A valine on one helix of the target lipoprotein, with a phenylalanine beside it, formed a greasy patch in a site otherwise rich in charged residues. The binder was a 118-residue nanobody, numbered sequentially rather than by an antibody scheme. All structures were modelled, and every statement about binding is a prediction from those models, not a measurement.

Target sequence: MQRTTDMKKSLLMLILLTSCNAFADKIPNSIENLIAVFDTRTHSLESGVLSIKYSKQKLHIDAADAMFEGICTDLSMHKWKPETIKKIRLLNVSLDQGFEIDAGGAECKKTGKMTFDEARAYRQGFIKPIP

Starting nanobody: QVQLVESGGGLVQAGGSLRLSCVVSGSISSSAIMGWYRQAPGKQRELVAAINSKGTTYYVDSVKGRFTISKDNAKKTVYLQMNSLKPEDTADYFCNLMGLGEDEGEVWGQGTQVTVSS

Modelled complex:
């Protein structure tokens, strides 16, 4: 009985530790440097979703494309795993306006054979406003 | 309406230096991000460097330590100082305003050619 009780406590402790560790993933350092250029309050990466809260009340769609393009440029240089970022959420300071980009590293890799205008059109196809 | 005009491109020997200028006409918001992009023959246009209104900068690794982006707010000018130039730096260089606010869309300049001979 002592061993089974100890295993249950250890499993519960492991579950709690993995739950705490699992709600925030490490953002590649180069992506941290990229985000720093934008006027942002907070950002996090959880299960492939990069969430960024901007300081501004209203985001223009071009800001979303600029962040997405920057991420794709960074991937081409630093070779982090494409699945590290699967979706990007960009929100205003009040969390009631912004953009969701249903795309990340995998889509970035597909732009490598495209012209600049083709890649921009491709990226913009994933950018949708958040009401 | 904002317009961007680049200058300072040209032919230079490897190891040399050039300074690109981007003169901004019109009003720039306090949240503006300015960038330099380049496009080599047969390649995708790529970001090279960016600078925000607070002076925070971002560089791609291939130019880090050799290129410096800066700005002069009084002259409404963004610079790209390019030192230790290599043949792989040969490209059209474009100035860009990234458009972050309600009244700002993205703006591009027409570009300036940089050619680095070996």

That valine, target V37, lay against binder I33, N52 and Y58. CDR3 ran past target K58, D62, A63 and A66, while the framework reached target E69, M77 and F116. Each mutant was compared with the reference, the best design up to that point. All substitutions were in the binder.

The first mutant combined I28V and A32N in CDR1 with D103F in CDR3, three positions without steady target contact. It was expected to reduce affinity. F103 only grazed target D62, and binder L100 and E102 lost their packing on target A63 and K58. CDR3 may have been unsettled, but no single substitution could be blamed.

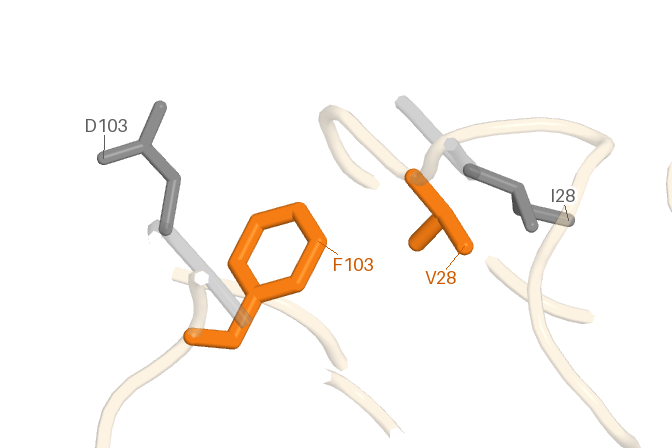
D103F and I28V, with the old binder overlaid on the new pose; close-ups show old side chains in gray, new ones in orange and target residues, where near enough, in blue. These views use one predicted model apiece and draw its polar contacts as dashes; the text follows the consensus of the predictions, so the two can differ.

G101S added a small polar side chain in CDR3, where glycine had brushed target K58 and H60. The substitution was expected to help and was carried forward. Serine also brushed target K56, and new packing appeared elsewhere, including binder Y37 on target F116. Being less flexible than glycine, serine may have steadied the loop.

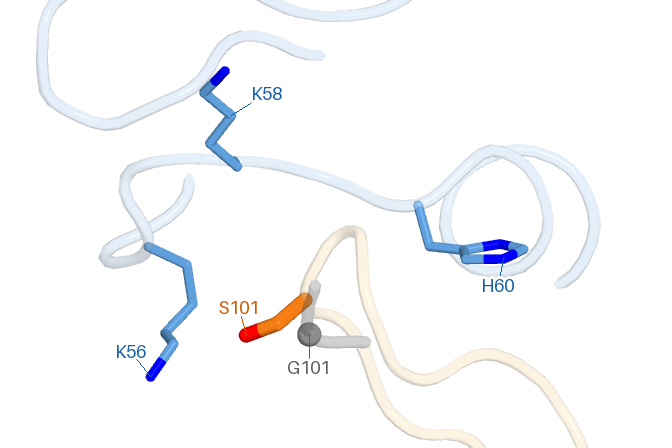
G101S beside target K56, K58 and H60.

T56I in CDR2 came with D103F and E104G in CDR3. T56 had packed on target A36 and V37, D103 had no steady partner, and E104 had skimmed target H60. Together they were expected to enhance affinity, and all three entered the reference. The pose shifted, with I56 keeping the same partners and neither F103 nor G104 making steady contact. Isoleucine plausibly suited the nonpolar patch, and shedding two carboxylates may have eased repulsion from target D62, though the contributions were not separated here.

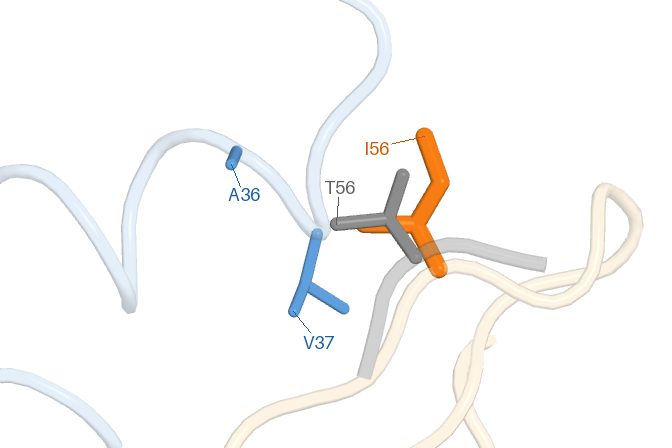
T56I against target A36 and V37.

M98L replaced a CDR3 methionine that rested on target A66. This was expected to hurt. Leucine kept that contact and added packing on target E69, so lost contacts did not explain the result. Its branched shape may have fitted less comfortably than the pliable methionine.

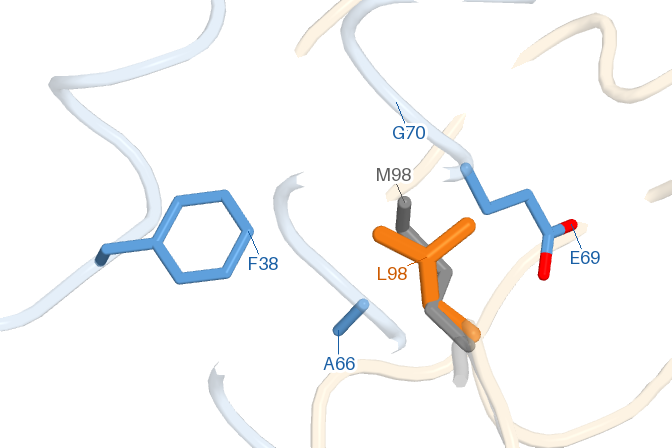
M98L among target F38, A66, E69 and G70.

L100S altered a CDR3 leucine that packed on target R120 and hydrogen-bonded through its backbone to target D65. Affinity was expected to fall. Serine retained only a glancing contact with target D65, probably being too short to supply leucine's nonpolar surface.

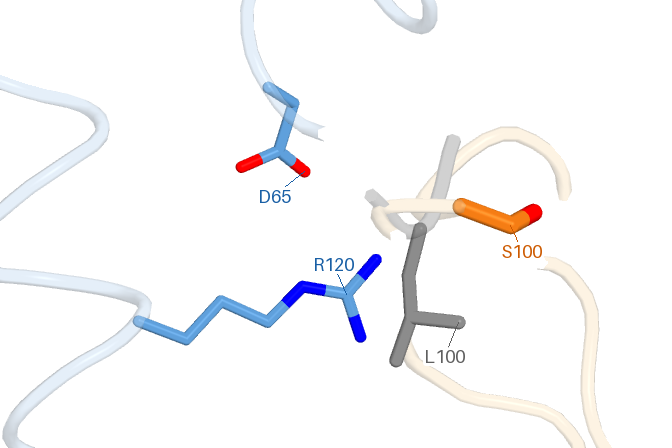
L100S near target D65 and R120.

L100N put an amide of similar size in place of the same leucine, the partner of target D65 and R120. The mutant was expected to reduce affinity sharply. Asparagine merely brushed target H60, and binder Y37 left target F116, suggesting that size without nonpolar character was insufficient.

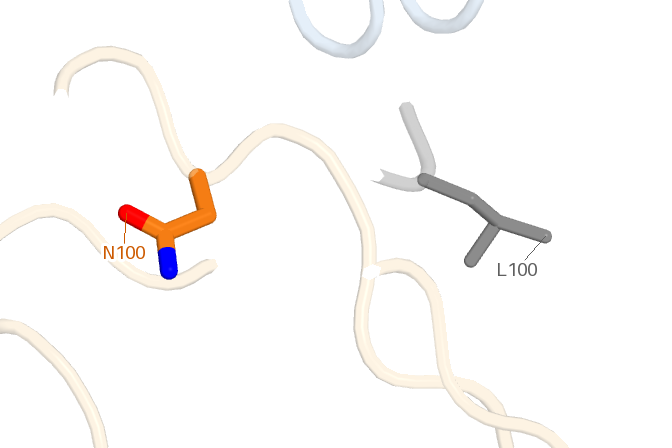
L100N, with the old binder overlaid on the new pose.

With L100Y, an aromatic ring replaced that leucine. This was expected to hurt badly. The pose moved, tyrosine found no steady partner, and binder E106 came close to the like-charged target D65. The larger, rigid ring apparently could not settle where leucine had.

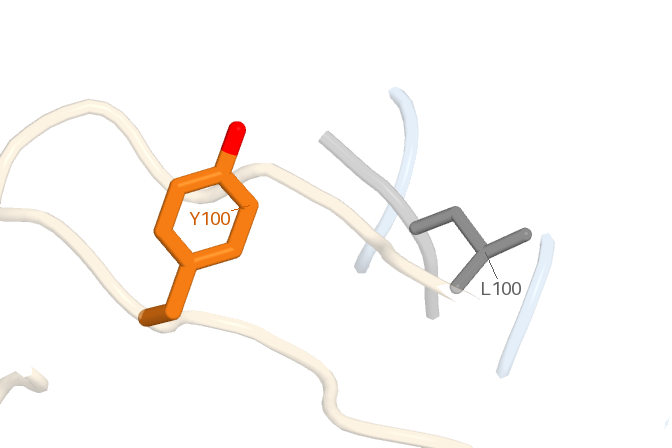
L100Y, with the old binder overlaid on the new pose.

L100P exchanged the leucine for a residue that constrains the backbone. A large loss of affinity was expected. Proline made only slight contact with target A63, and both the target D65 hydrogen bond and the R120 packing disappeared. The four replacements together suggested a need for leucine's combination of reach, flexibility and greasiness.

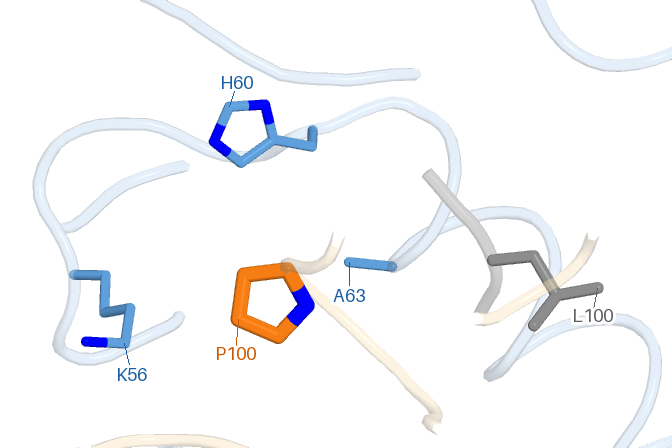
L100P near target K56, H60 and A63.

I33M in CDR1 was combined with I51S and Y58V in CDR2. I33 had packed on target V37 and F38, and I51 had grazed target V37. Y58 had lain on target N33 and L34 and hydrogen-bonded to target D74. The combination was expected to hurt severely. No reliable pose emerged, so new contacts could not be read. Valine lacks tyrosine's ring and hydroxyl, but any of the three substitutions could have contributed.

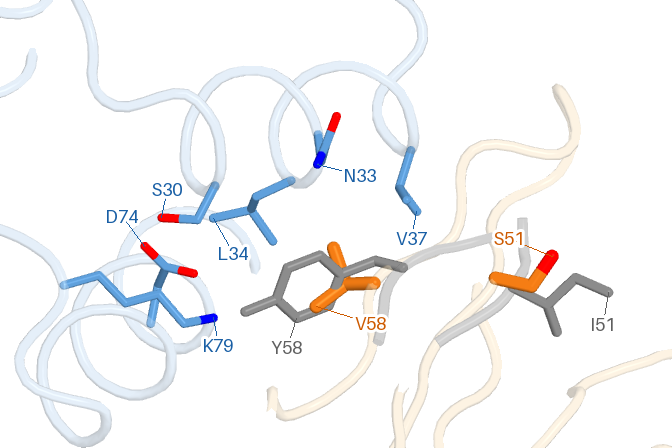
Y58V and I51S overlaid on the earlier pose, with target residues including N33, L34, V37 and D74.

I51Q changed only the CDR2 isoleucine that grazed target V37. It was expected to reduce affinity greatly. Glutamine made no steady contact, the pose shifted, and binder Y37 lost both target E69 and F116. This position usually faces a nanobody's core, so a polar residue may have disturbed the support for CDR2.

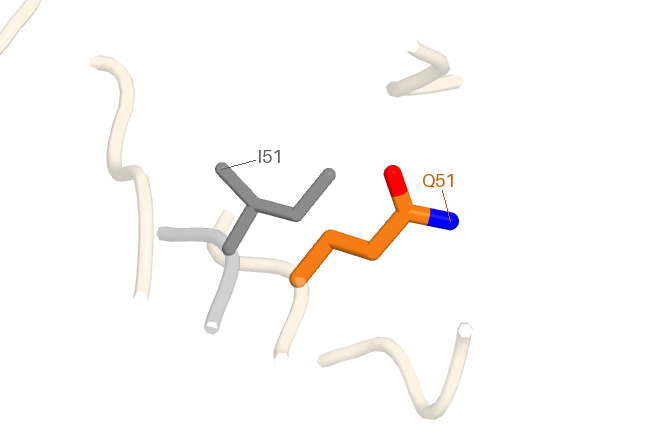
I51Q, with no target residue near enough to be drawn.

T57Y enlarged another CDR2 residue in light contact with target V37. The expected effect was a steep drop in affinity. Tyrosine gained no further contact, and in the altered pose binder I56 left target V37 while binder Y37 lost target E69 and F116. The added bulk may have changed how the loop sat on the helix.

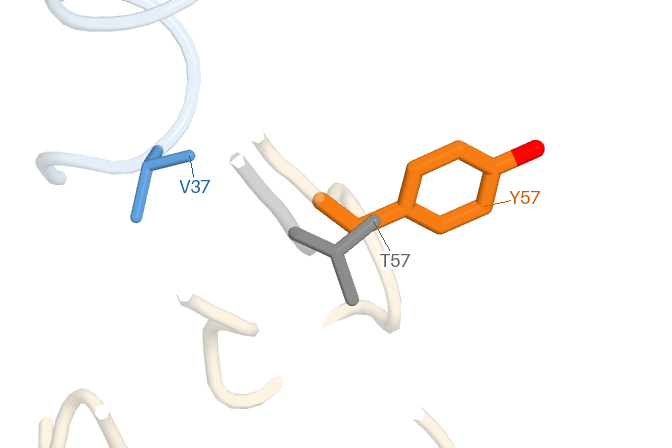
T57Y beside target V37.

N52V removed a CDR2 amide that packed on target V37 and hydrogen-bonded to its backbone. This substitution was expected to hurt considerably. Valine hardly reached target V37, the pose shifted, and the salt bridge from binder K54 to target D39 broke. Even beside a greasy patch, a polar group seemed necessary to engage the backbone.

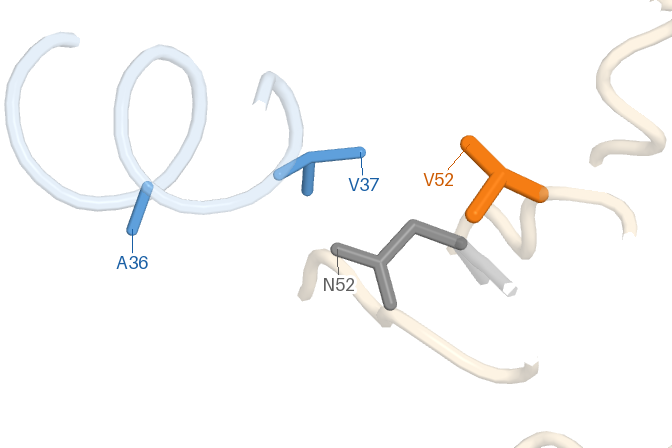
N52V near target A36 and V37.

G99D placed a carboxylate in CDR3, where the glycine backbone had hydrogen-bonded to target E69. The mutant was expected to enhance affinity and became the reference. Aspartate gave up that bond and only brushed target D62, but binder M98 gained packing on target D62, and binder L100 on target F38. Charge did not explain a gain on this acidic surface; a reshaped loop was more plausible.

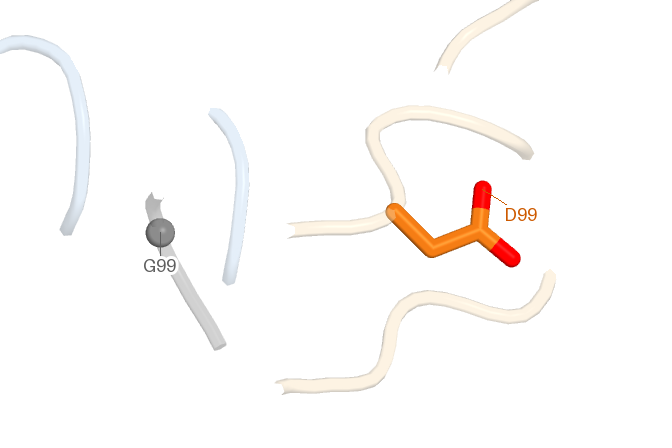
G99D, with the old binder overlaid on the new pose.

I33E introduced a charge at the CDR1 residue covering target V37 and F38. It was expected to reduce affinity drastically. The model gave no trustworthy pose, consistent with the cost of burying a carboxylate against nonpolar side chains.

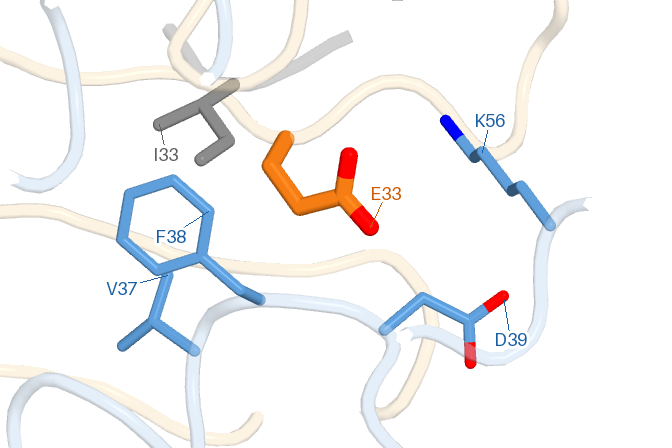
I33E with target V37, F38, D39 and K56.

F103D, G104E and E106D were made together in CDR3. In the reference, the F103 backbone now hydrogen-bonded to target H60, G104 skimmed target H60 and D62, and E106 formed a salt bridge with target R120. The set was expected to hurt greatly. D106 kept the bridge but lay near target D62, while D103 and E104 only grazed target H60. Crowded negative charge was a possible cause.

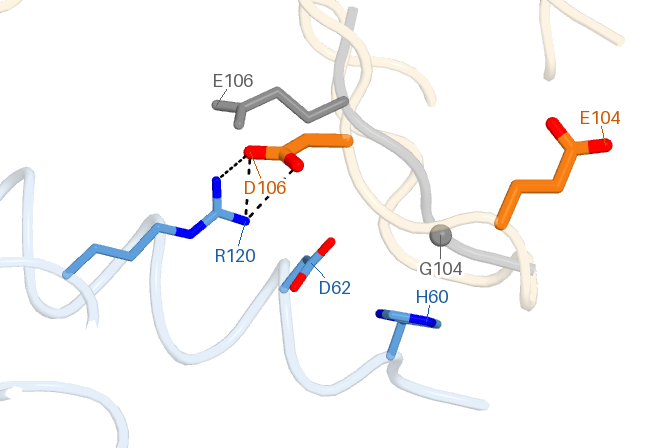
E106D and G104E near target H60, D62 and R120.

F103D alone restored the starting residue at the position whose backbone bonded to target H60. Affinity was expected to fall steeply. That bond was lost, as was the packing of binder Y37 on target F116 and binder I56 on target V37. This isolated a preference for phenylalanine in this background. Because its contact ran through the backbone, it probably acted by shaping the loop or by replacing an unfavorable charge.

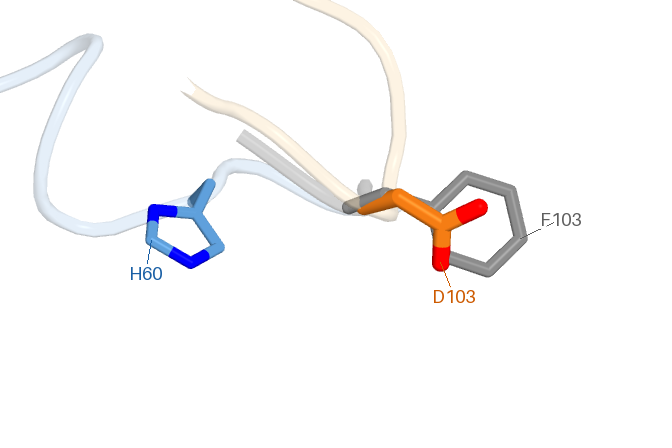
F103D beside target H60.

The best design carried T56I, G99D, G101S, D103F and E104G. It was expected to bind far more strongly than the starting nanobody, and its interface was modelled with confidence.

Final nanobody: QVQLVESGGGLVQAGGSLRLSCVVSGSISSSAIMGWYRQAPGKQRELVAAINSKGITYYVDSVKGRFTISKDNAKKTVYLQMNSLKPEDTADYFCNLMDLSEFGGEVWGQGTQVTVSS

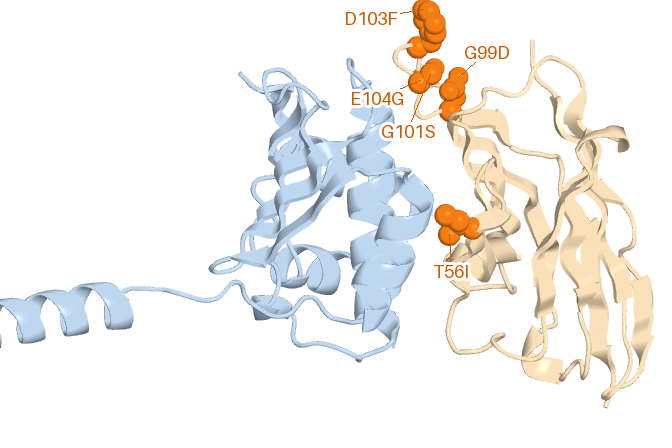
The final complex, with the target in pale blue, the binder in pale orange and side chains that differ from the start as orange spheres.

The predictions favored covering target A36, V37 and F38 with nonpolar side chains, supplied by binder I33, I56 and L100, while binder N52 hydrogen-bonded to the target V37 backbone. In CDR3 they favored methionine at 98, aspartate at 99, serine at 101 and phenylalanine at 103, with the loop's backbone bonding to target H60 and D62. Other binder contacts were present but not tested singly: Y58 with target D74, Y37 with target E69, and Y37, R45 and W108 on target F116. The same held for the salt bridges from binder K54, D61 and E106 to target D39, K79 and R120, respectively. The predictions disfavored an acid at binder position 33 or 103, a polar residue at 51, loss of the amide at 52, aromatic bulk at 57, and every tested replacement of L100.